# Nanobody substitutions against a WW domain-containing protein

The target is a WW domain-containing protein from the Bacteroidota/Chlorobiota group.

Target sequence: MKKILHLLAILAFCSSYSQDWKMLFESEMGTYYYKPNTDETAWVKIVSNKTEYYPSKTSTQTKTVDGHKTILWKFNCRSRKLGIIKSTTYSKNGKVLESFSENEILVEMDYVNPDSIGEELLNYFCTSE

Starting nanobody, numbered sequentially along the chain: QVQLQESGGGLVQPGGSLRLSCTASESISSLRYMGWYRQISGKERELVARIRSRTGSTDYSDSVKGRFTITRDNTKNTVYLQMNSLKRGDTAVYYCNAEKLKDFSYEKIWGQGTQVTVSS

Modelled complex:
Amino acid sequence: MKKILHLLAILAFCSSYSQDWKMLFESEMGTYYYKPNTDETAWVKIVSNKTEYYPSKTSTQTKTVDGHKTILWKFNCRSRKLGIIKSTTYSKNGKVLESFSENEILVEMDYVNPDSIGEELLNYFCTSE
Amino acid sequence: QVQLQESGGGLVQPGGSLRLSCTASESISSLRYMGWYRQISGKERELVARIRSRTGSTDYSDSVKGRFTITRDNTKNTVYLQMNSLKRGDTAVYYCNAEKLKDFSYEKIWGQGTQVTVSS
């Protein structure tokens, strides 16, 4: 009985935690939310009325909508690098406007710039509670 | 900001050859992809050929396989498109393209375009 209750509580906590977005900060580019994934990856959601996307693979210019972008980041705390595994852009109504993904092993990783939003995200990923 | 500088377009007879060049203003190893698209009059831009910077693997459209070859020279930050056995249907503006990580997305970078005309 007590072991079963602890197991159910752990499962419920993990399920609830994995579905909940945690607000990180706001910027001129939007409101940033976080969701954990693995030891080396994390989700970020950016909500903005100025969300940009490329309407096709050959578009030369972006379009802007009220919507959000979800990004699966790969990160390395030792090397201080970030890369994008997956990105999906949604309209306000939840319609997918642009999406791409990459094999996690092939993701191009690059150093975060000092005093950038990328550095702020990486610091959070590497010290998150 | 990455800049792409193209050269090599021109007029050629059917069956002839041309070589396009595209030089990037920074190391091509820091770009995700580099290559060419083309725009045939009245159509959307389409992939012609591209090379993946980290692996060197290449993608070609079916319409150019066996006739076009993309190569790179990392020391010159340049990719080349060798176009052989040109057909009238290859007439288009050819655009160099690259992708680079910027601001939580891959930014698409385009050259100015160079005209290739296959005509007798």

All structures and binding effects described here are computed, not measured.

## 1. Arg32 to Glu, Tyr106 to Val

This mutant is disfavored by the calculation relative to the starting nanobody. It reverses a charge in CDR1 and removes an aromatic ring from CDR3. Neither design can be placed reliably on the target, so contacts offer no explanation. The starting sequence remains the reference.

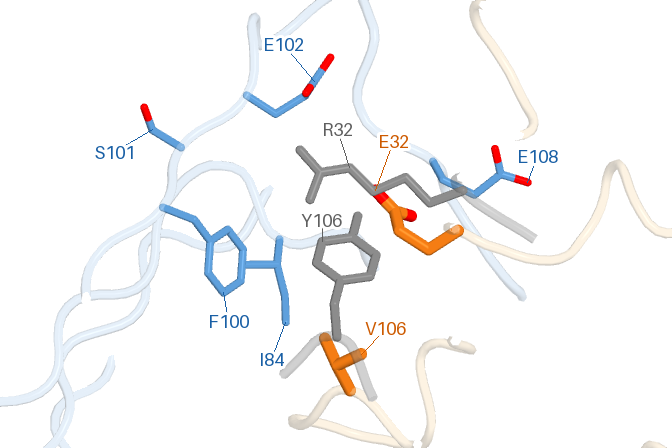
Arg32 to Glu and Tyr106 to Val, with old side chains in gray, new ones in orange, and target residues including Phe100, Glu102 and Glu108 in blue. Here and below, any dashes link polar atoms that lie close in one sampled model; a bond that most other predictions lack is treated as absent in the text.

## 2. Lys108 to Leu

This CDR3 substitution is predicted to improve binding, and the mutant becomes the reference. The nanobody now has a defined pose: Leu108 lies against the target's loop residues Tyr54 and Lys57, and its backbone hydrogen-bonds to that tyrosine. Leucine plausibly suits the aromatic ring and the lysine's hydrocarbon stem, while avoiding a second positive charge there.

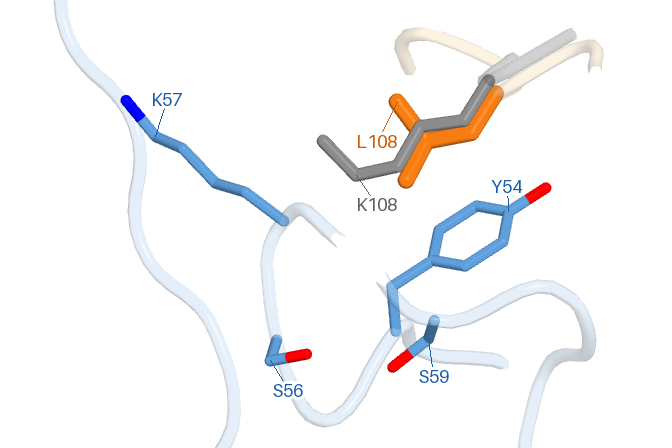
Lys108 to Leu, shown with target Tyr54, Ser56, Lys57 and Ser59.

## 3. Ser105 to Asn, Leu108 to Gly

The calculation strongly disfavors this CDR3 pair, and the pose becomes uncertain. Ser105 only grazes target Ile84, whereas glycine at 108 removes the side chain resting on target Tyr54 and Lys57. That loss is the likelier cause, though the two substitutions are not separated.

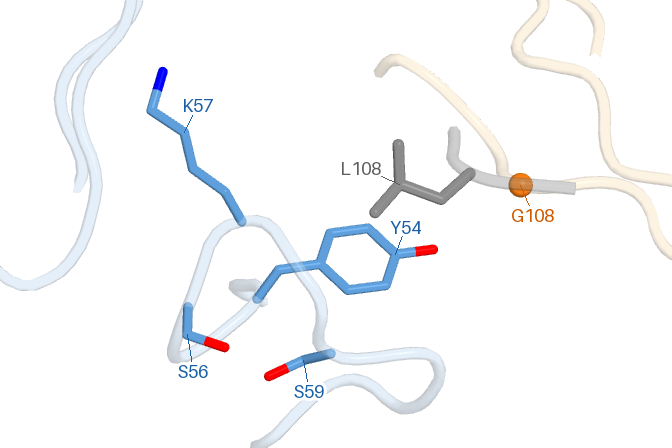
Leu108 to Gly, shown with the target loop containing Tyr54 and Lys57.

## 4. Ser53 to Asn, Tyr106 to Phe, Leu108 to Pro

Together these are predicted to destabilize the complex greatly, leaving no dependable pose. In the reference, CDR2's Ser53 brushes target Glu108, and CDR3's Tyr106 lies against target Phe100. Proline restricts the backbone and has no amide hydrogen, so it may disrupt the hydrogen bond from position 108 to target Tyr54, but any of the three could contribute.

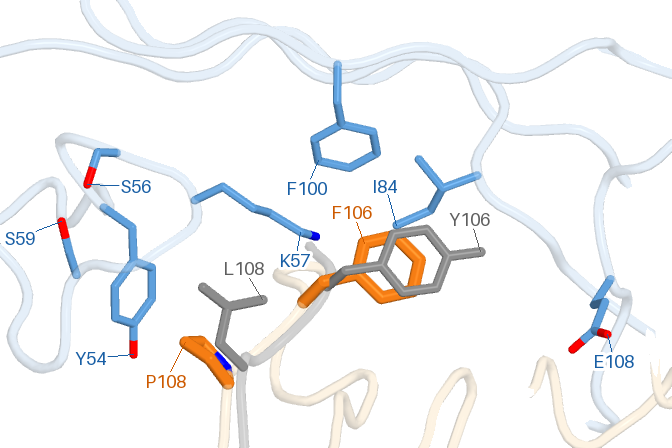
Leu108 to Pro and Tyr106 to Phe, with target residues including Tyr54, Lys57 and Phe100.

## 5. Arg54 to Ser

Predicted binding is essentially unchanged, and the reference stays. Arg54, in CDR2, hydrogen-bonds to the backbone of target Ile105, contacts target Leu106 and Glu108, and makes a backbone hydrogen bond to that glutamate. Serine keeps only contact and hydrogen bonding with the glutamate, suggesting that arginine's longer reach adds little.

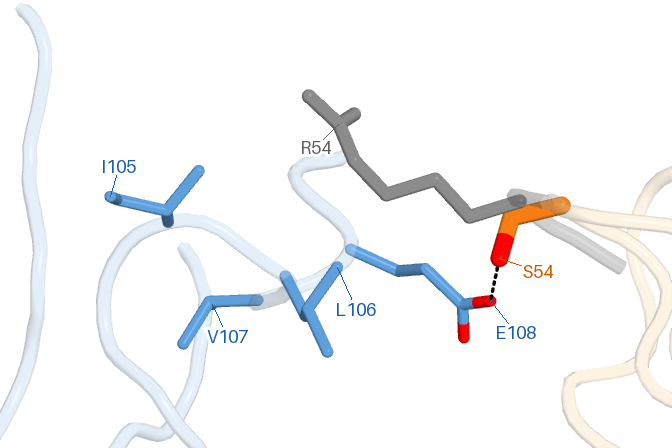
Arg54 to Ser, shown with target Ile105 through Glu108.

## 6. Leu108 to Ile

This substitution is expected to hurt. Isoleucine keeps both the backbone hydrogen bond to target Tyr54 and the contacts with target Tyr54 and Lys57, while elsewhere the nanobody's Arg54 loses touch with target Leu106. The local contacts do not explain the result, although branching next to the backbone may fit less well.

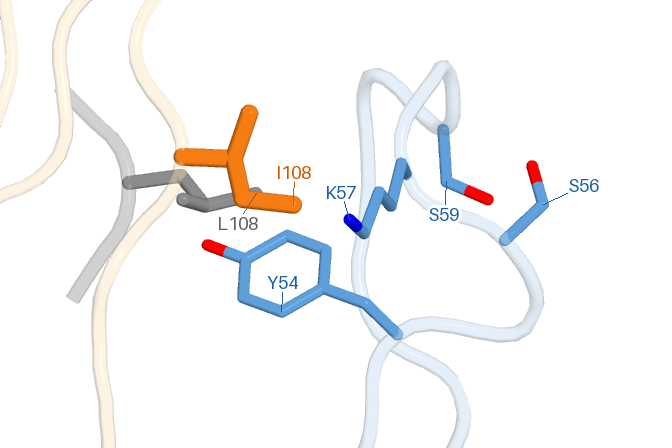
Leu108 to Ile, shown with target Tyr54, Ser56, Lys57 and Ser59.

## 7. Arg54 to Ser, Leu101 to Pro, Leu108 to Pro

This mutant is predicted to impair binding severely, and it has no reliable placement. Ser54 is neutral alone, which points toward the CDR3 prolines. They replace leucines that contact target Ile84 (from position 101) and target Tyr54 and Lys57 (from position 108), and they may distort the loop.

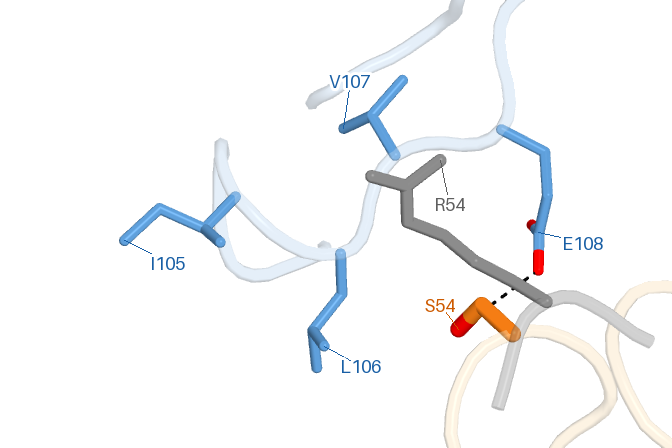
Arg54 to Ser, shown with target Ile105, Leu106, Val107 and Glu108.

## 8. Tyr106 to Phe

Removing this hydroxyl is disfavored by the calculation. The ring still meets target Phe100 and now also reaches target Ile84, but the nanobody's Phe104 loses contact with target Ile71. A small shift of CDR3 may cost more than the new contact provides.

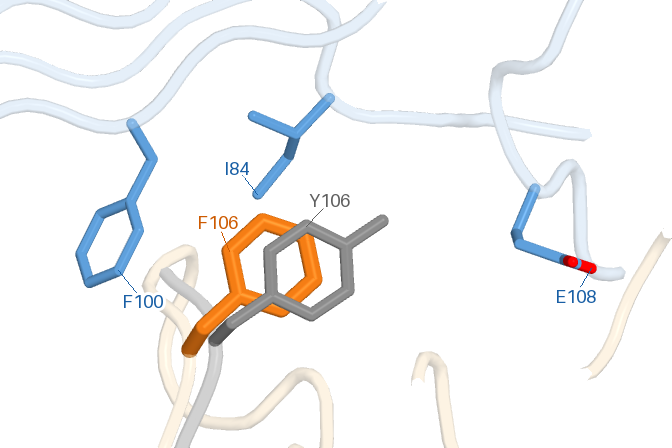
Tyr106 to Phe, shown with target Ile84, Phe100 and Glu108.

## 9. Ser30 to His, Arg54 to Asn

The calculation is about neutral on this pair, so it is not kept. Histidine in CDR1, like serine, only skims target Asp110. Asn54 retains the interactions with target Glu108 and hydrogen-bonds to the backbone of target Leu106 instead of Ile105. The nanobody's Arg52 loses its salt bridge to target Glu108, without an evident net cost.

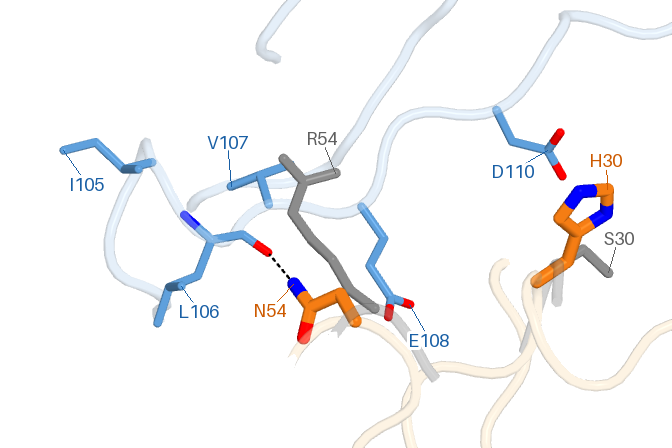
Arg54 to Asn and Ser30 to His, with target residues including Leu106, Glu108 and Asp110.

## 10. Arg32 to Lys, Asp103 to Glu, Phe104 to Met

This combination is predicted to stabilize the complex and becomes the reference. Lys32 preserves the salt bridge to target Glu102 but gives up arginine's contacts with target Phe100 and Glu108. Whereas Asp103 rests on target Met29, the longer Glu103 hydrogen-bonds to target Ser116 and the backbone of Gly118. These lie at the start of a helix, often a good site for a carboxylate.

Met104 stays in phenylalanine's hydrophobic patch, touching target Tyr32, Ile46, Trp73, Ile117 and Leu121, though not Met29 or Ile71.

Elsewhere, the nanobody's Tyr106 gains a hydrogen bond to target Glu98 and contact with target Tyr54. Its Leu101 trades target Ile84 for Glu108, and its Arg54 leaves target Leu106. No single substitution can be credited.

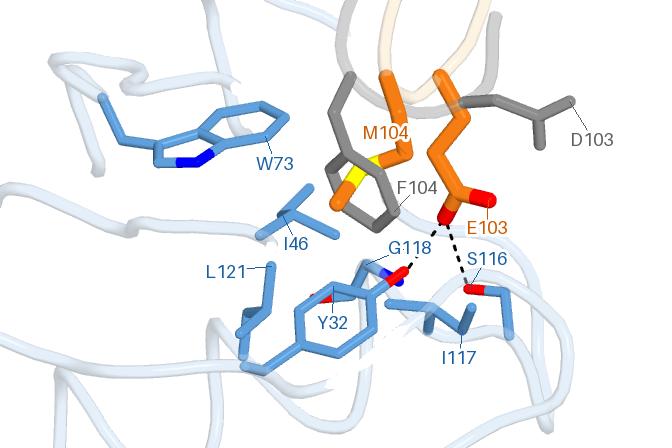
Phe104 to Met and Asp103 to Glu, with target residues including Trp73, Ser116, Ile117 and Gly118.

## 11. Leu31 to Phe, Ser105 to Gly

These substitutions are expected to help, and both carry forward into the new reference. The contacts do not show why: CDR1 position 31 has no persistent target contact with either side chain, and CDR3 position 105 still only grazes target Ile84. An effect on loop shape is possible.

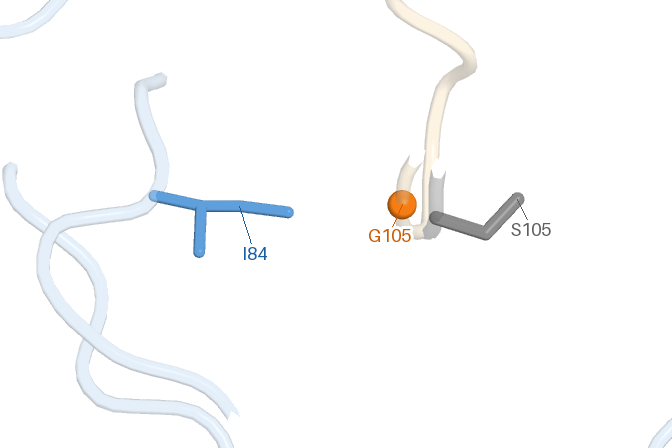
Ser105 to Gly, shown with target Ile84.

## 12. Arg54 to Phe, Tyr106 to Phe, Leu108 to Val

This mutant is heavily disfavored by the calculation and cannot be positioned with confidence. Phe54 puts a nonpolar ring where arginine meets target Glu108, and Phe106 lacks the hydroxyl that bonds to target Glu98. Val108 is shorter than leucine and branches like the disfavored isoleucine. These costs may add up.

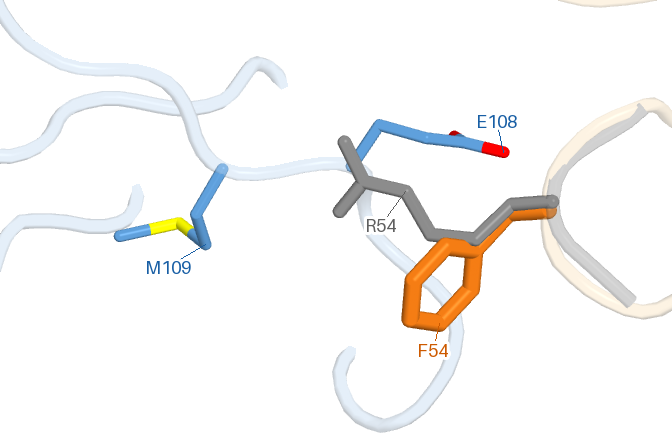
Arg54 to Phe, with the mutant laid onto the reference's pose beside target Glu108 and Met109.

## 13. Leu101 to Asn, Met104 to Leu, Leu108 to Lys

A large destabilization of the complex is predicted, although a pose survives. Asn101 retains little of leucine's contact with target Glu108. In this reference, Met104 touches target Met29, Trp73, Ile117 and Leu121, whereas Leu104 keeps only Met29 and picks up target Tyr32 and Ile46.

Lys108 still engages target Tyr54 and adds hydrogen bonds to the backbone of target Ser56 and Lys57, while the nanobody's Glu103 gains one to the backbone of target Ile117. However, its Glu99 loses a salt bridge to target Lys57. The new hydrogen bonds apparently do not offset the losses.

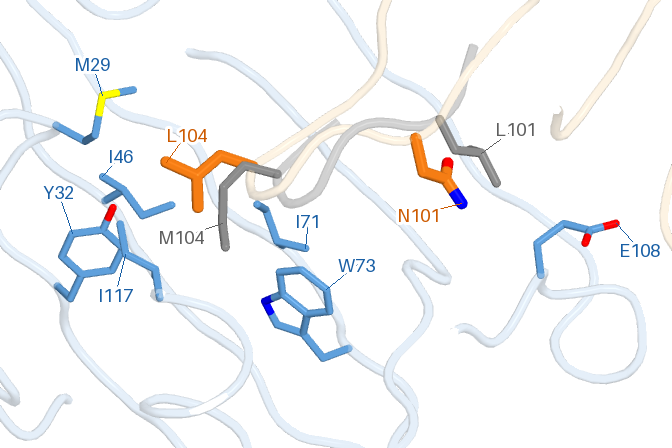
Met104 to Leu and Leu101 to Asn, with target residues including Met29, Trp73, Glu108 and Ile117.

## 14. Arg52 to Trp

This CDR2 substitution is expected to hurt badly. Arg52 forms salt bridges with target Glu102 and Glu108 and hydrogen-bonds to the backbone of target Leu106. Tryptophan makes no lasting target contact, suggesting that this acidic site needs a long, positively charged partner.

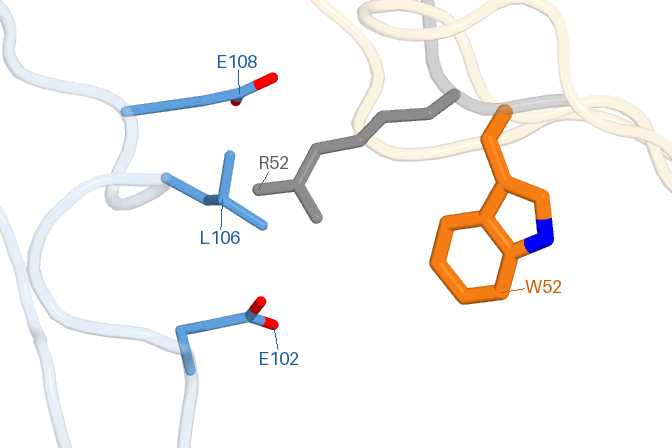
Arg52 to Trp, shown with target Glu102, Leu106 and Glu108.

## 15. Arg52 to Leu, Glu103 to Asn, Leu108 to Lys

The set is predicted to impair binding sharply, with no trustworthy pose remaining. Leu52 cannot form arginine's salt bridges. Asn103 is shorter and uncharged, so it may miss target Ser116 and Gly118, and Lys108 brings positive charge toward target Lys57. Their individual shares are unresolved.

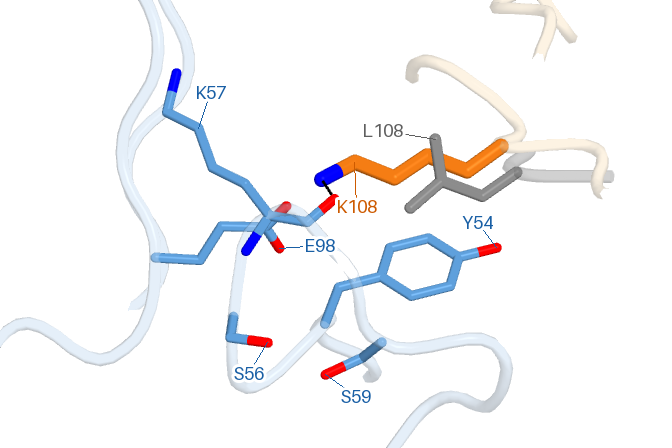
Leu108 to Lys, with target residues including Tyr54, Lys57 and Glu98.

## 16. Leu108 to Lys

On its own, this reversion is strongly disfavored by the calculation. Without leucine against target Tyr54 and Lys57, the pose becomes uncertain. The later improvements therefore do not appear to replace this contact.

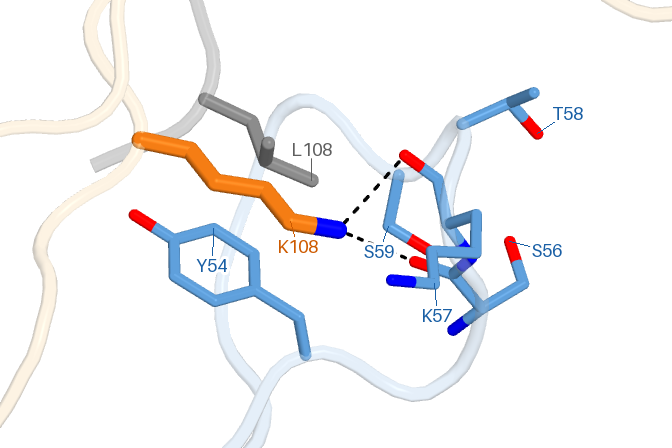
Leu108 to Lys, shown with target Tyr54 and Ser56 through Ser59.

## What the predictions favor

The best design is mutant 11, which carries Phe31, Lys32, Glu103, Met104, Gly105 and Leu108. It is predicted to bind far better than the start, with moderate confidence in the interface.

Final sequence: QVQLQESGGGLVQPGGSLRLSCTASESISSFKYMGWYRQISGKERELVARIRSRTGSTDYSDSVKGRFTITRDNTKNTVYLQMNSLKRGDTAVYYCNAEKLKEMGYELIWGQGTQVTVSS

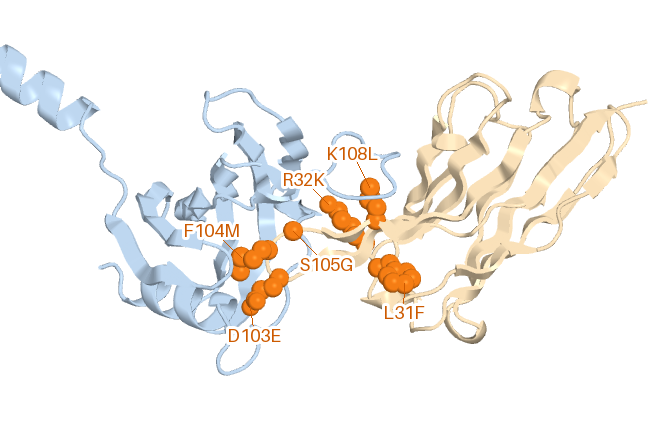
The final complex, with the target in pale blue, the nanobody in pale orange, and side chains that differ from the start as orange spheres.

Single substitutions give the clearest guidance. The predictions favor leucine at nanobody position 108 against target Tyr54 and Lys57, arginine at 52 for target Glu102 and Glu108, and tyrosine at 106 beside target Phe100, where it can also bond to Glu98.

With less direct support, they favor a positive residue at 32 near target Glu102, glutamate at 103 near target Ser116 and Gly118, and hydrophobic methionine at 104 against target Trp73, Ile117 and Leu121. The modelled interface also pairs nanobody Glu99 with target Lys57, and framework Tyr37, Arg45 and Trp110 with the target loop around Thr58, though none of these is varied.

Position 54 tolerates small polar side chains. The predictions argue against lysine or isoleucine at 108, losing the charge at 52, and removing the hydroxyl at 106. Prolines at 101 or 108, and glycine or valine at 108, appear only in strongly disfavored combinations.